The target is an HTH marR-type domain-containing protein.

Target sequence: MARHPTKIVSSEHLVSEECTELSELEYALIMAGNAFNRWMVRCMSAAGEKDMTAIEVSLLHHVSHRERRKKLADICFVLNIEDTHVATYALKKLVARGYVTSEKNGKEVFFSATDAGRALCDRYREVRESCLIATLRESGLTSQQIGEAAQLMRNASGLYDTAARAAASL

Starting nanobody (both chains are numbered sequentially, with no antibody numbering scheme): QVQLVESGGGLVQAGGSLRLSCAASGFTSSIFKSAWFRRAPGKEREFVAAIYSLGGFTFYTDSVKGRFTISRDHAKNTVSLQMNSLRPEDTAVYYCATLVEGDGDPYWGQGTRVTVSA

Here is the predicted structure of the unmutated complex.
């Protein structure tokens, strides 16, 4: 007779007696991250752009937010992107597609959304309303649960950023 | 009305210390991350240190690690940067920044000047 598991096992070699729930959080982050990235790409494809990556989608929405131009350093700070080359590459592709413009002011490079970029974001929002928000409405998830999850995810980013910095010092 | 107000800048000799403070007011949403950036003459604004509101986790750029300490006072809604063992290359305008829930842009203070003389 097979031994009955004594706890939820998603990455058994990563379970710590200090906090057994941490390995489950990490597994959940992987699962939710993959699903969210897929959602962004599929939503954007329905909005009219098939070949946009998840990071390009994220950057387009962020650059379009509040209709003000944004510096690369500020974008990376807000989105927690450590490797600026990743952001730069994606922004250059958005510029080439005509959704973002760049301009220099002294030594700084600023990015802003074009009319086409804003229109694409509007179409994305419409798809999101009919697909994601409609699904959420039927899911039984409450606003409180979602808010608490968002707060936990922000705290988790701090935890992992700190641990990663400590590991880099070894 | 949202405000970030930095204070504590000034002129100090190399090896000295300064304490910068950033007072936040007028925020209706929770601040979840605060940071100090600096701009040296002729250079781009660069990251210095950050602190998360919950858990108090901190980060530092390598050049200030061990010399600077970022801290937060929840009761006063302030973020501080203790700068010890200052060097001439720390000379810059120091800016406070915050990230709030539900807002995709950071809020910035006006900056406070730190000058470290040889």

All structures and binding outcomes here are computed predictions, and none comes from an assay.

The first step makes the binder edit A35→K, and predicted affinity decreases relative to the starting design. A35, in CDR1, rests against target F77. The lysine variant cannot be placed reliably on the target, so its contacts are unknown, though a long, charged side chain plausibly fits poorly beside that ring. The starting design remains the current lead.

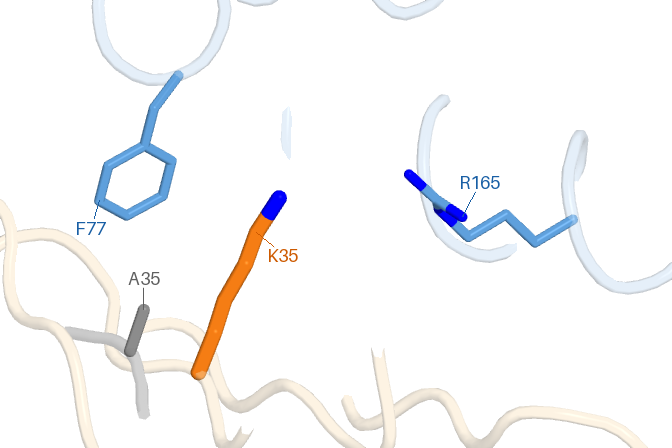
Binder edit A35→K, with the old side chain in gray, the new one in orange, and target F77 and R165 in blue. These views use one predicted model apiece and draw its polar contacts as dashes; the description keeps to bonds found in a majority of the models.

The next step combines L54→V, D103→E, G104→Y and P106→V, and the predicted outcome is a large improvement in binding. In CDR2, V54 keeps the contact with target N155. In CDR3, E103 trades a salt bridge to target R66 for packing against it and a backbone hydrogen bond to target H65. Where glycine only grazed the target, Y104 packs against target R154 and hydrogen-bonds to it. V106 lies on target D74 and F77, whereas proline covered F77 and V78. The added tyrosine surface and a less constrained backbone may both help, but this step cannot separate the edits. All four carry forward.

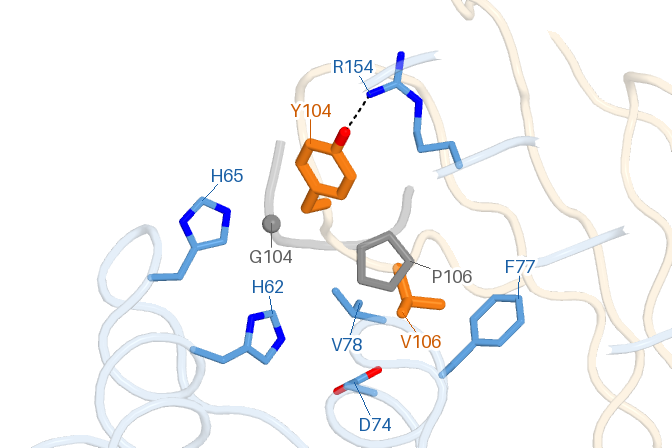
Binder edits P106→V and G104→Y, with target D74, F77, V78 and R154.

The variant carrying F57→Y, A97→L and G102→K is predicted to bind more strongly than the current lead. In CDR2, Y57 covers target G158, L159 and T162 just as phenylalanine did. In CDR3, L97 brings a larger hydrophobic side chain to target F77, while position 102 moves from brushing target R66 to brushing R154. Fuller packing around F77 is a plausible explanation, although no edit is isolated. This variant becomes the current lead.

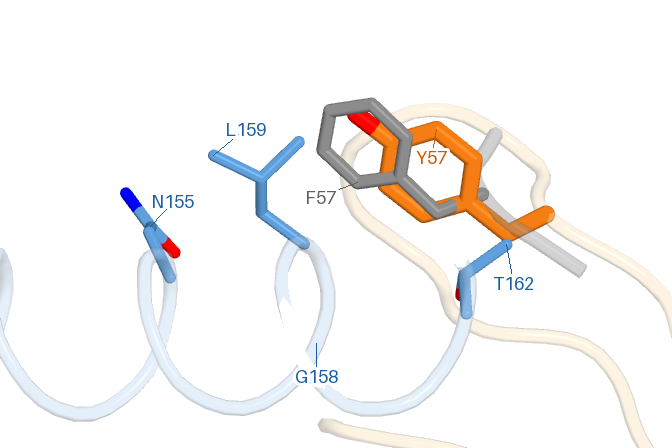
Binder edit F57→Y, with target N155, G158, L159 and T162.

With F59→W and Y107→D, the affinity prediction goes up. W59, in CDR2, keeps the contact with target R165 and offers it a broader aromatic face. At the end of CDR3, Y107 hardly reached target R66 and R68, whereas D107 packs against R68 and forms a salt bridge with it. Both changes suit an arginine partner, so either could account for the gain, and both are kept.

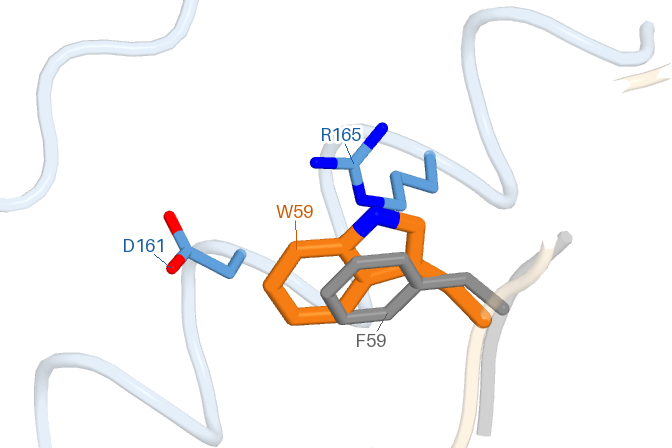
Binder edit F59→W, with target D161 and R165.

Following Y57→N, predicted affinity holds at about the level of the current lead. Asparagine gives up the ring's contacts with target G158 and L159, but stays against T162 and adds a hydrogen bond to it. The new bond may offset the lost packing, or the position may simply contribute little. The current lead keeps Y57.

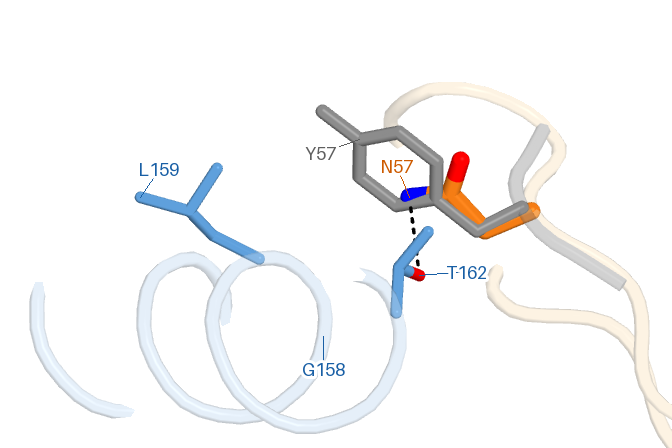
Binder edit Y57→N, with target G158, L159 and T162.

The outcome of Y57→S is essentially no change in modelled binding. Like asparagine, serine touches and hydrogen-bonds to target T162 while leaving G158 and L159 uncovered. That so small a residue can stand in suggests the ring is dispensable here. The edit is not adopted.

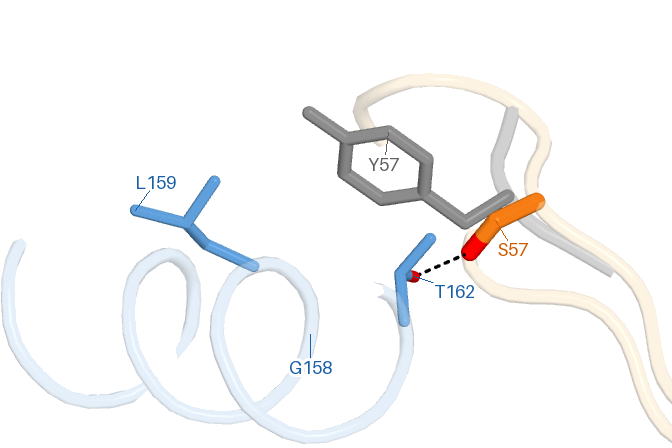
Binder edit Y57→S, with target G158, L159 and T162.

A variant with Y52→G, T98→E and D105→S is expected to bind far less strongly than the current lead. Glycine removes the packing of CDR2 residue Y52 against target S157 and G158, along with its hydrogen bond to D161. In CDR3, S105 replaces a salt bridge to target R68 and packing against H65 and R66 with only a backbone hydrogen bond to R68. Position 98, already marginal, makes no lasting contact. The losses at 52 and 105 are the likelier causes, and all three edits are dropped.

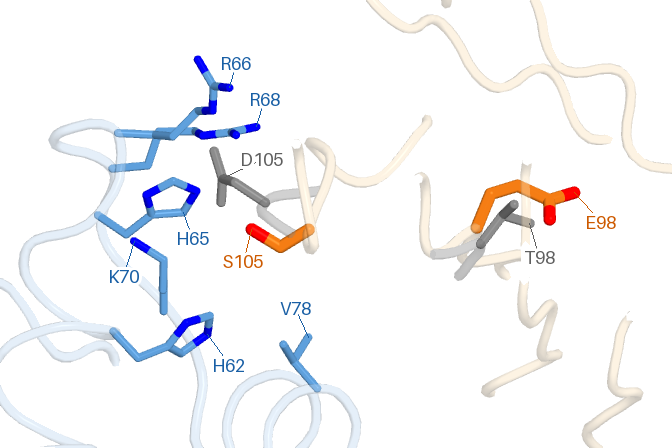
Binder edits D105→S and T98→E, with target H65, R66, R68 and K70.

For Y57→F with D105→E, the affinity prediction goes down. F57 retains target T162 but not G158 or L159. E105 forms salt bridges to both target R68 and K70, yet leaves H65 and R66. The binder's framework also loses contacts, from F37 to target F77 and from R39 to target E108. Since position 57 tolerates other changes, the longer acid at 105 is the likelier cause, though it is not tested alone. The current lead stands.

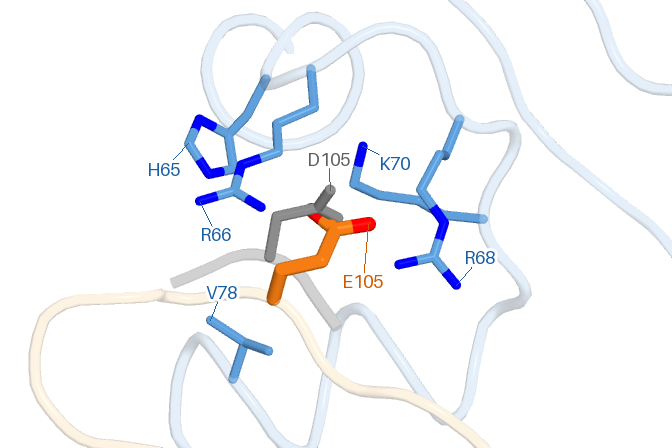
Binder edit D105→E, with target H65, R66, R68 and K70.

After L97→A and Y104→D, predicted affinity decreases sharply. Leucine packed against target D74 and F77, whereas alanine scarcely reaches F77. D104 abandons the tyrosine's partner, target R154, for a hydrogen bond to H65 and a salt bridge to R66. Meanwhile binder E101 and E103 lose their salt bridges to target R154 and R66, respectively. The new polar contacts apparently do not repay these losses, and neither edit is kept.

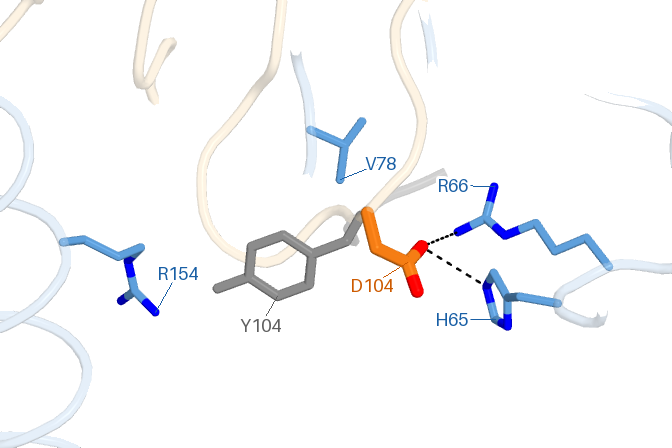
Binder edit Y104→D, with target H65, R66, V78 and R154.

The computed outcome of F32→I, Y57→F, L97→A and Y104→S together is a large loss of binding. I32, in CDR1, still meets target R154, and F57 holds target G158 and L159 but not T162. A97 loses the leucine's contacts, and S104 turns from target R154 to H62 and H65. This step and the previous one both remove binder L97 and Y104, which points to that pair without showing which matters more. The current lead is unchanged.

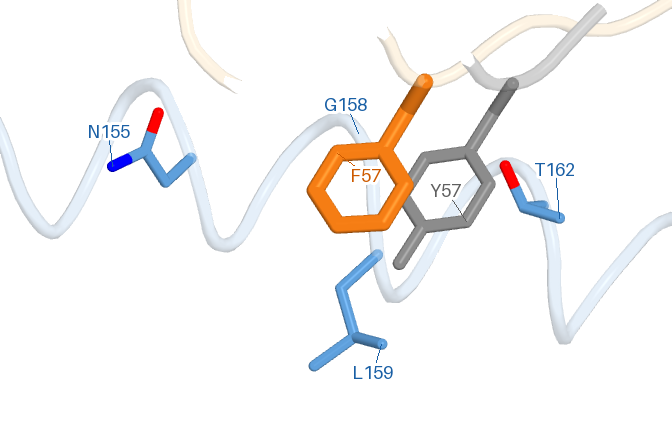
Binder edit Y57→F, with target N155, G158, L159 and T162.

The variant with A35→Y and Y52→N is predicted to bind much more weakly than the current lead. Y35 still touches target F77, but nearby binder K33 loses its contacts with target F77 and N80, possibly through crowding. N52 only skims target N155 and G158, without the tyrosine's hydrogen bond to D161. Either edit could be responsible, and both are set aside.

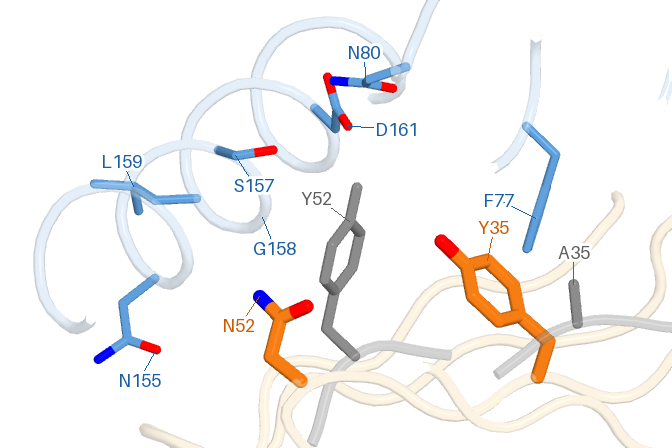
Binder edits Y52→N and A35→Y, with target F77, N80, G158 and D161.

With E101→M alone, the affinity prediction rises. This CDR3 position gives up a salt bridge to target R154 but still packs against it, and now reaches target Q151 too. The backbones of binder V100 and E103 gain hydrogen bonds to R154, and framework E44 gains a salt bridge to target K71. Methionine may suit the nonpolar stems of Q151 and R154 while the loop backbone satisfies the arginine's charged tip. The edit joins the current lead.

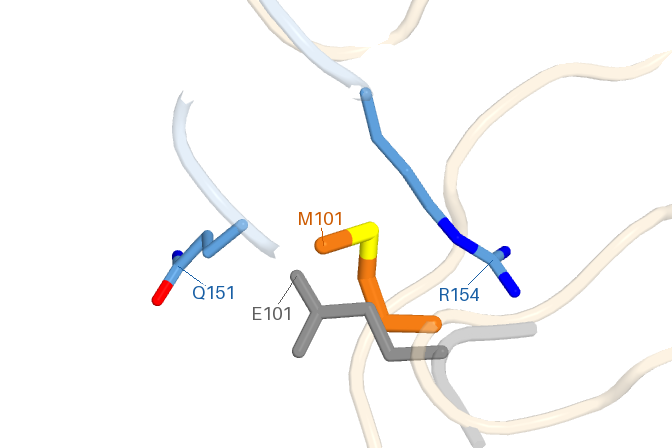
Binder edit E101→M, with target Q151 and R154.

Following Y52→N on its own, predicted affinity falls steeply. Asparagine hydrogen-bonds to target T162 and the backbone of G158, but loses the tyrosine's packing against G158 and D161 and its hydrogen bond to D161. Small polar contacts seem unable to replace a ring lying against this helix, which agrees with the earlier variants lacking binder Y52. The tyrosine stays.

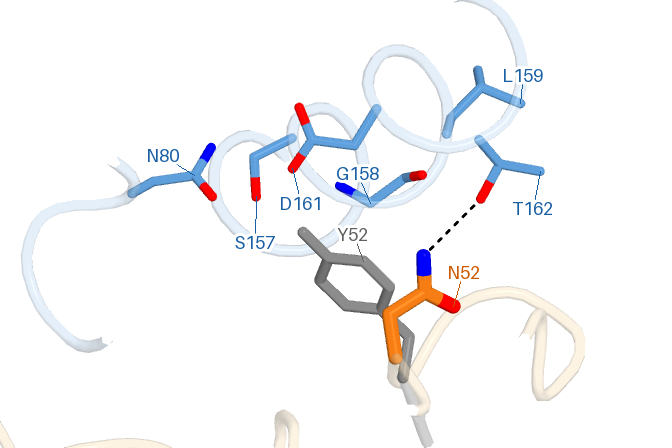
Binder edit Y52→N, with target G158, D161 and T162.

The predicted outcome of Y57→H is no real change in binding. Histidine keeps target T162 and releases G158, and binder V54 loses its contact with target N155. Together with the asparagine and serine results, this marks 57 as a permissive position. The current lead retains Y57.

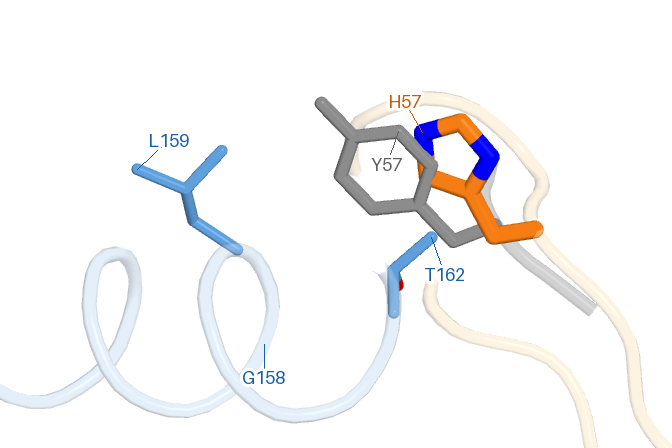
Binder edit Y57→H, with target G158, L159 and T162.

The variant with F32→N and L99→G is modelled as binding far less strongly than the current lead. Position 32 moves from target R154 to G158, and glycine at 99, in CDR3, loses the leucine's contact with target V78. The whole binder shifts, and its R39 parts from target E108. The two hydrophobic side chains may help seat the binder, though their separate roles are unresolved. Neither edit carries forward.

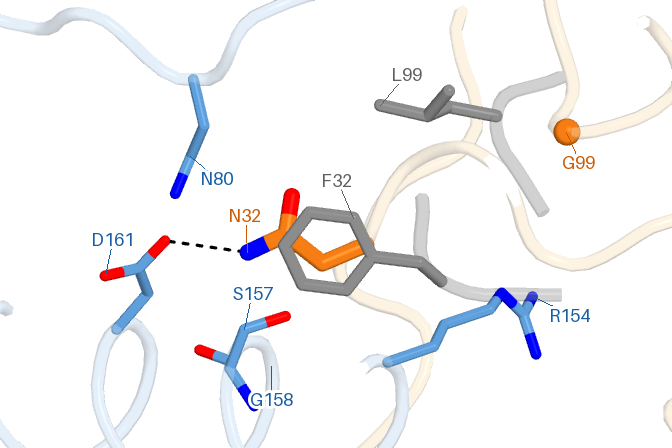
Binder edits F32→N and L99→G, with the old binder laid onto the new pose, beside target N80, R154 and G158.

For V106→P, which restores the starting residue, the affinity prediction drops a long way. Valine packs against target F77 and V78 and makes backbone hydrogen bonds to target R66 and R68. Proline keeps only V78 and the R68 bond, and binder F37 also loses target F77. Proline's rigid ring and missing backbone NH probably disturb this stretch of CDR3. This suggests that valine contributed to the gain in the second step, and it stays.

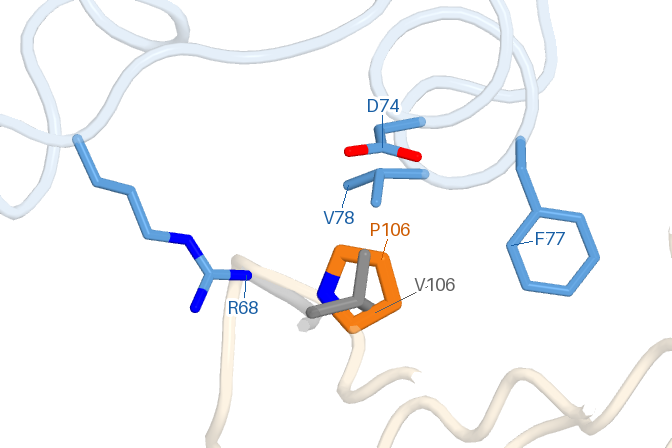
Binder edit V106→P, with target R68, D74, F77 and V78.

After M101→E, Y104→D and V106→P, predicted affinity decreases greatly. E101 regains the salt bridge to target R154 and hydrogen-bonds to Q151. D104 engages target H65, whereas Y104 makes only glancing contacts in the current lead. P106 again loses target F77 and R66. The single edits at 101 and 106 already favor methionine and valine, so this loss says little about position 104. None of these edits is kept.

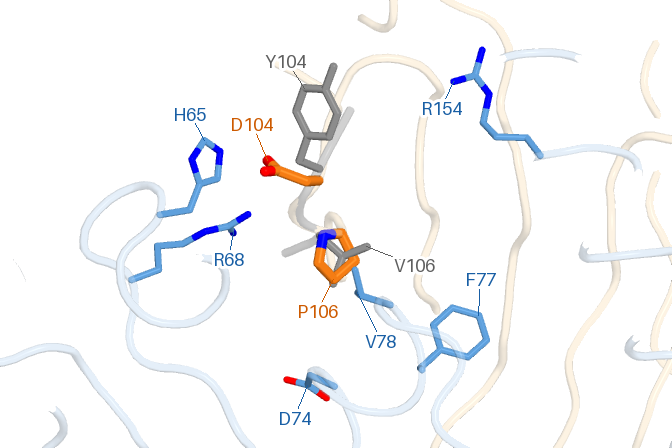
Binder edits V106→P and Y104→D, with target H65, R68, F77, V78 and R154.

The best design overall is the one reached with E101→M. It also carries L54→V, F57→Y, F59→W, A97→L, G102→K, D103→E, G104→Y, P106→V and Y107→D. It is predicted to bind far better than the starting design, and its interface is modelled with confidence.

Final sequence: QVQLVESGGGLVQAGGSLRLSCAASGFTSSIFKSAWFRRAPGKEREFVAAIYSVGGYTWYTDSVKGRFTISRDHAKNTVSLQMNSLRPEDTAVYYCLTLVMKEYDVDWGQGTRVTVSA

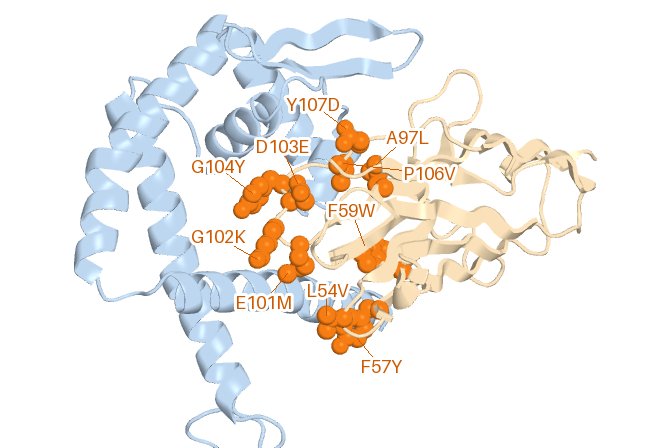
The final complex, with the target in pale blue, the binder in pale orange, and side chains that differ from the start as orange spheres.

Against this target, the predictions favor hydrophobic cover over target F77 and V78, supplied by binder A35, F37, L97, L99 and V106. Valine at 106 has the most direct support, since it alone is tested against a substitute that yields a clear pose with no other edit. Along the target helix running through Q151 and R165, they favor a binder tyrosine at 52 for target G158 and D161, and a methionine at 101 for target Q151 and R154. Binder aromatics at 32 and 59 face target R154 and R165, but the evidence for them, as for binder Y104, comes only from combined edits.

The favored design also meets charge with charge. Binder aspartates at 105 and 107 face the target's basic loop around R66 and R68, while framework R39 and R45 pair with target E108. Binder position 57 is the most forgiving of those tried, accepting asparagine, serine or histidine. The predictions argue against lysine at 35, proline at 106 and a small residue in place of Y52. Less directly, they also disfavor shrinking L97 or L99 and replacing D105, even with another acid.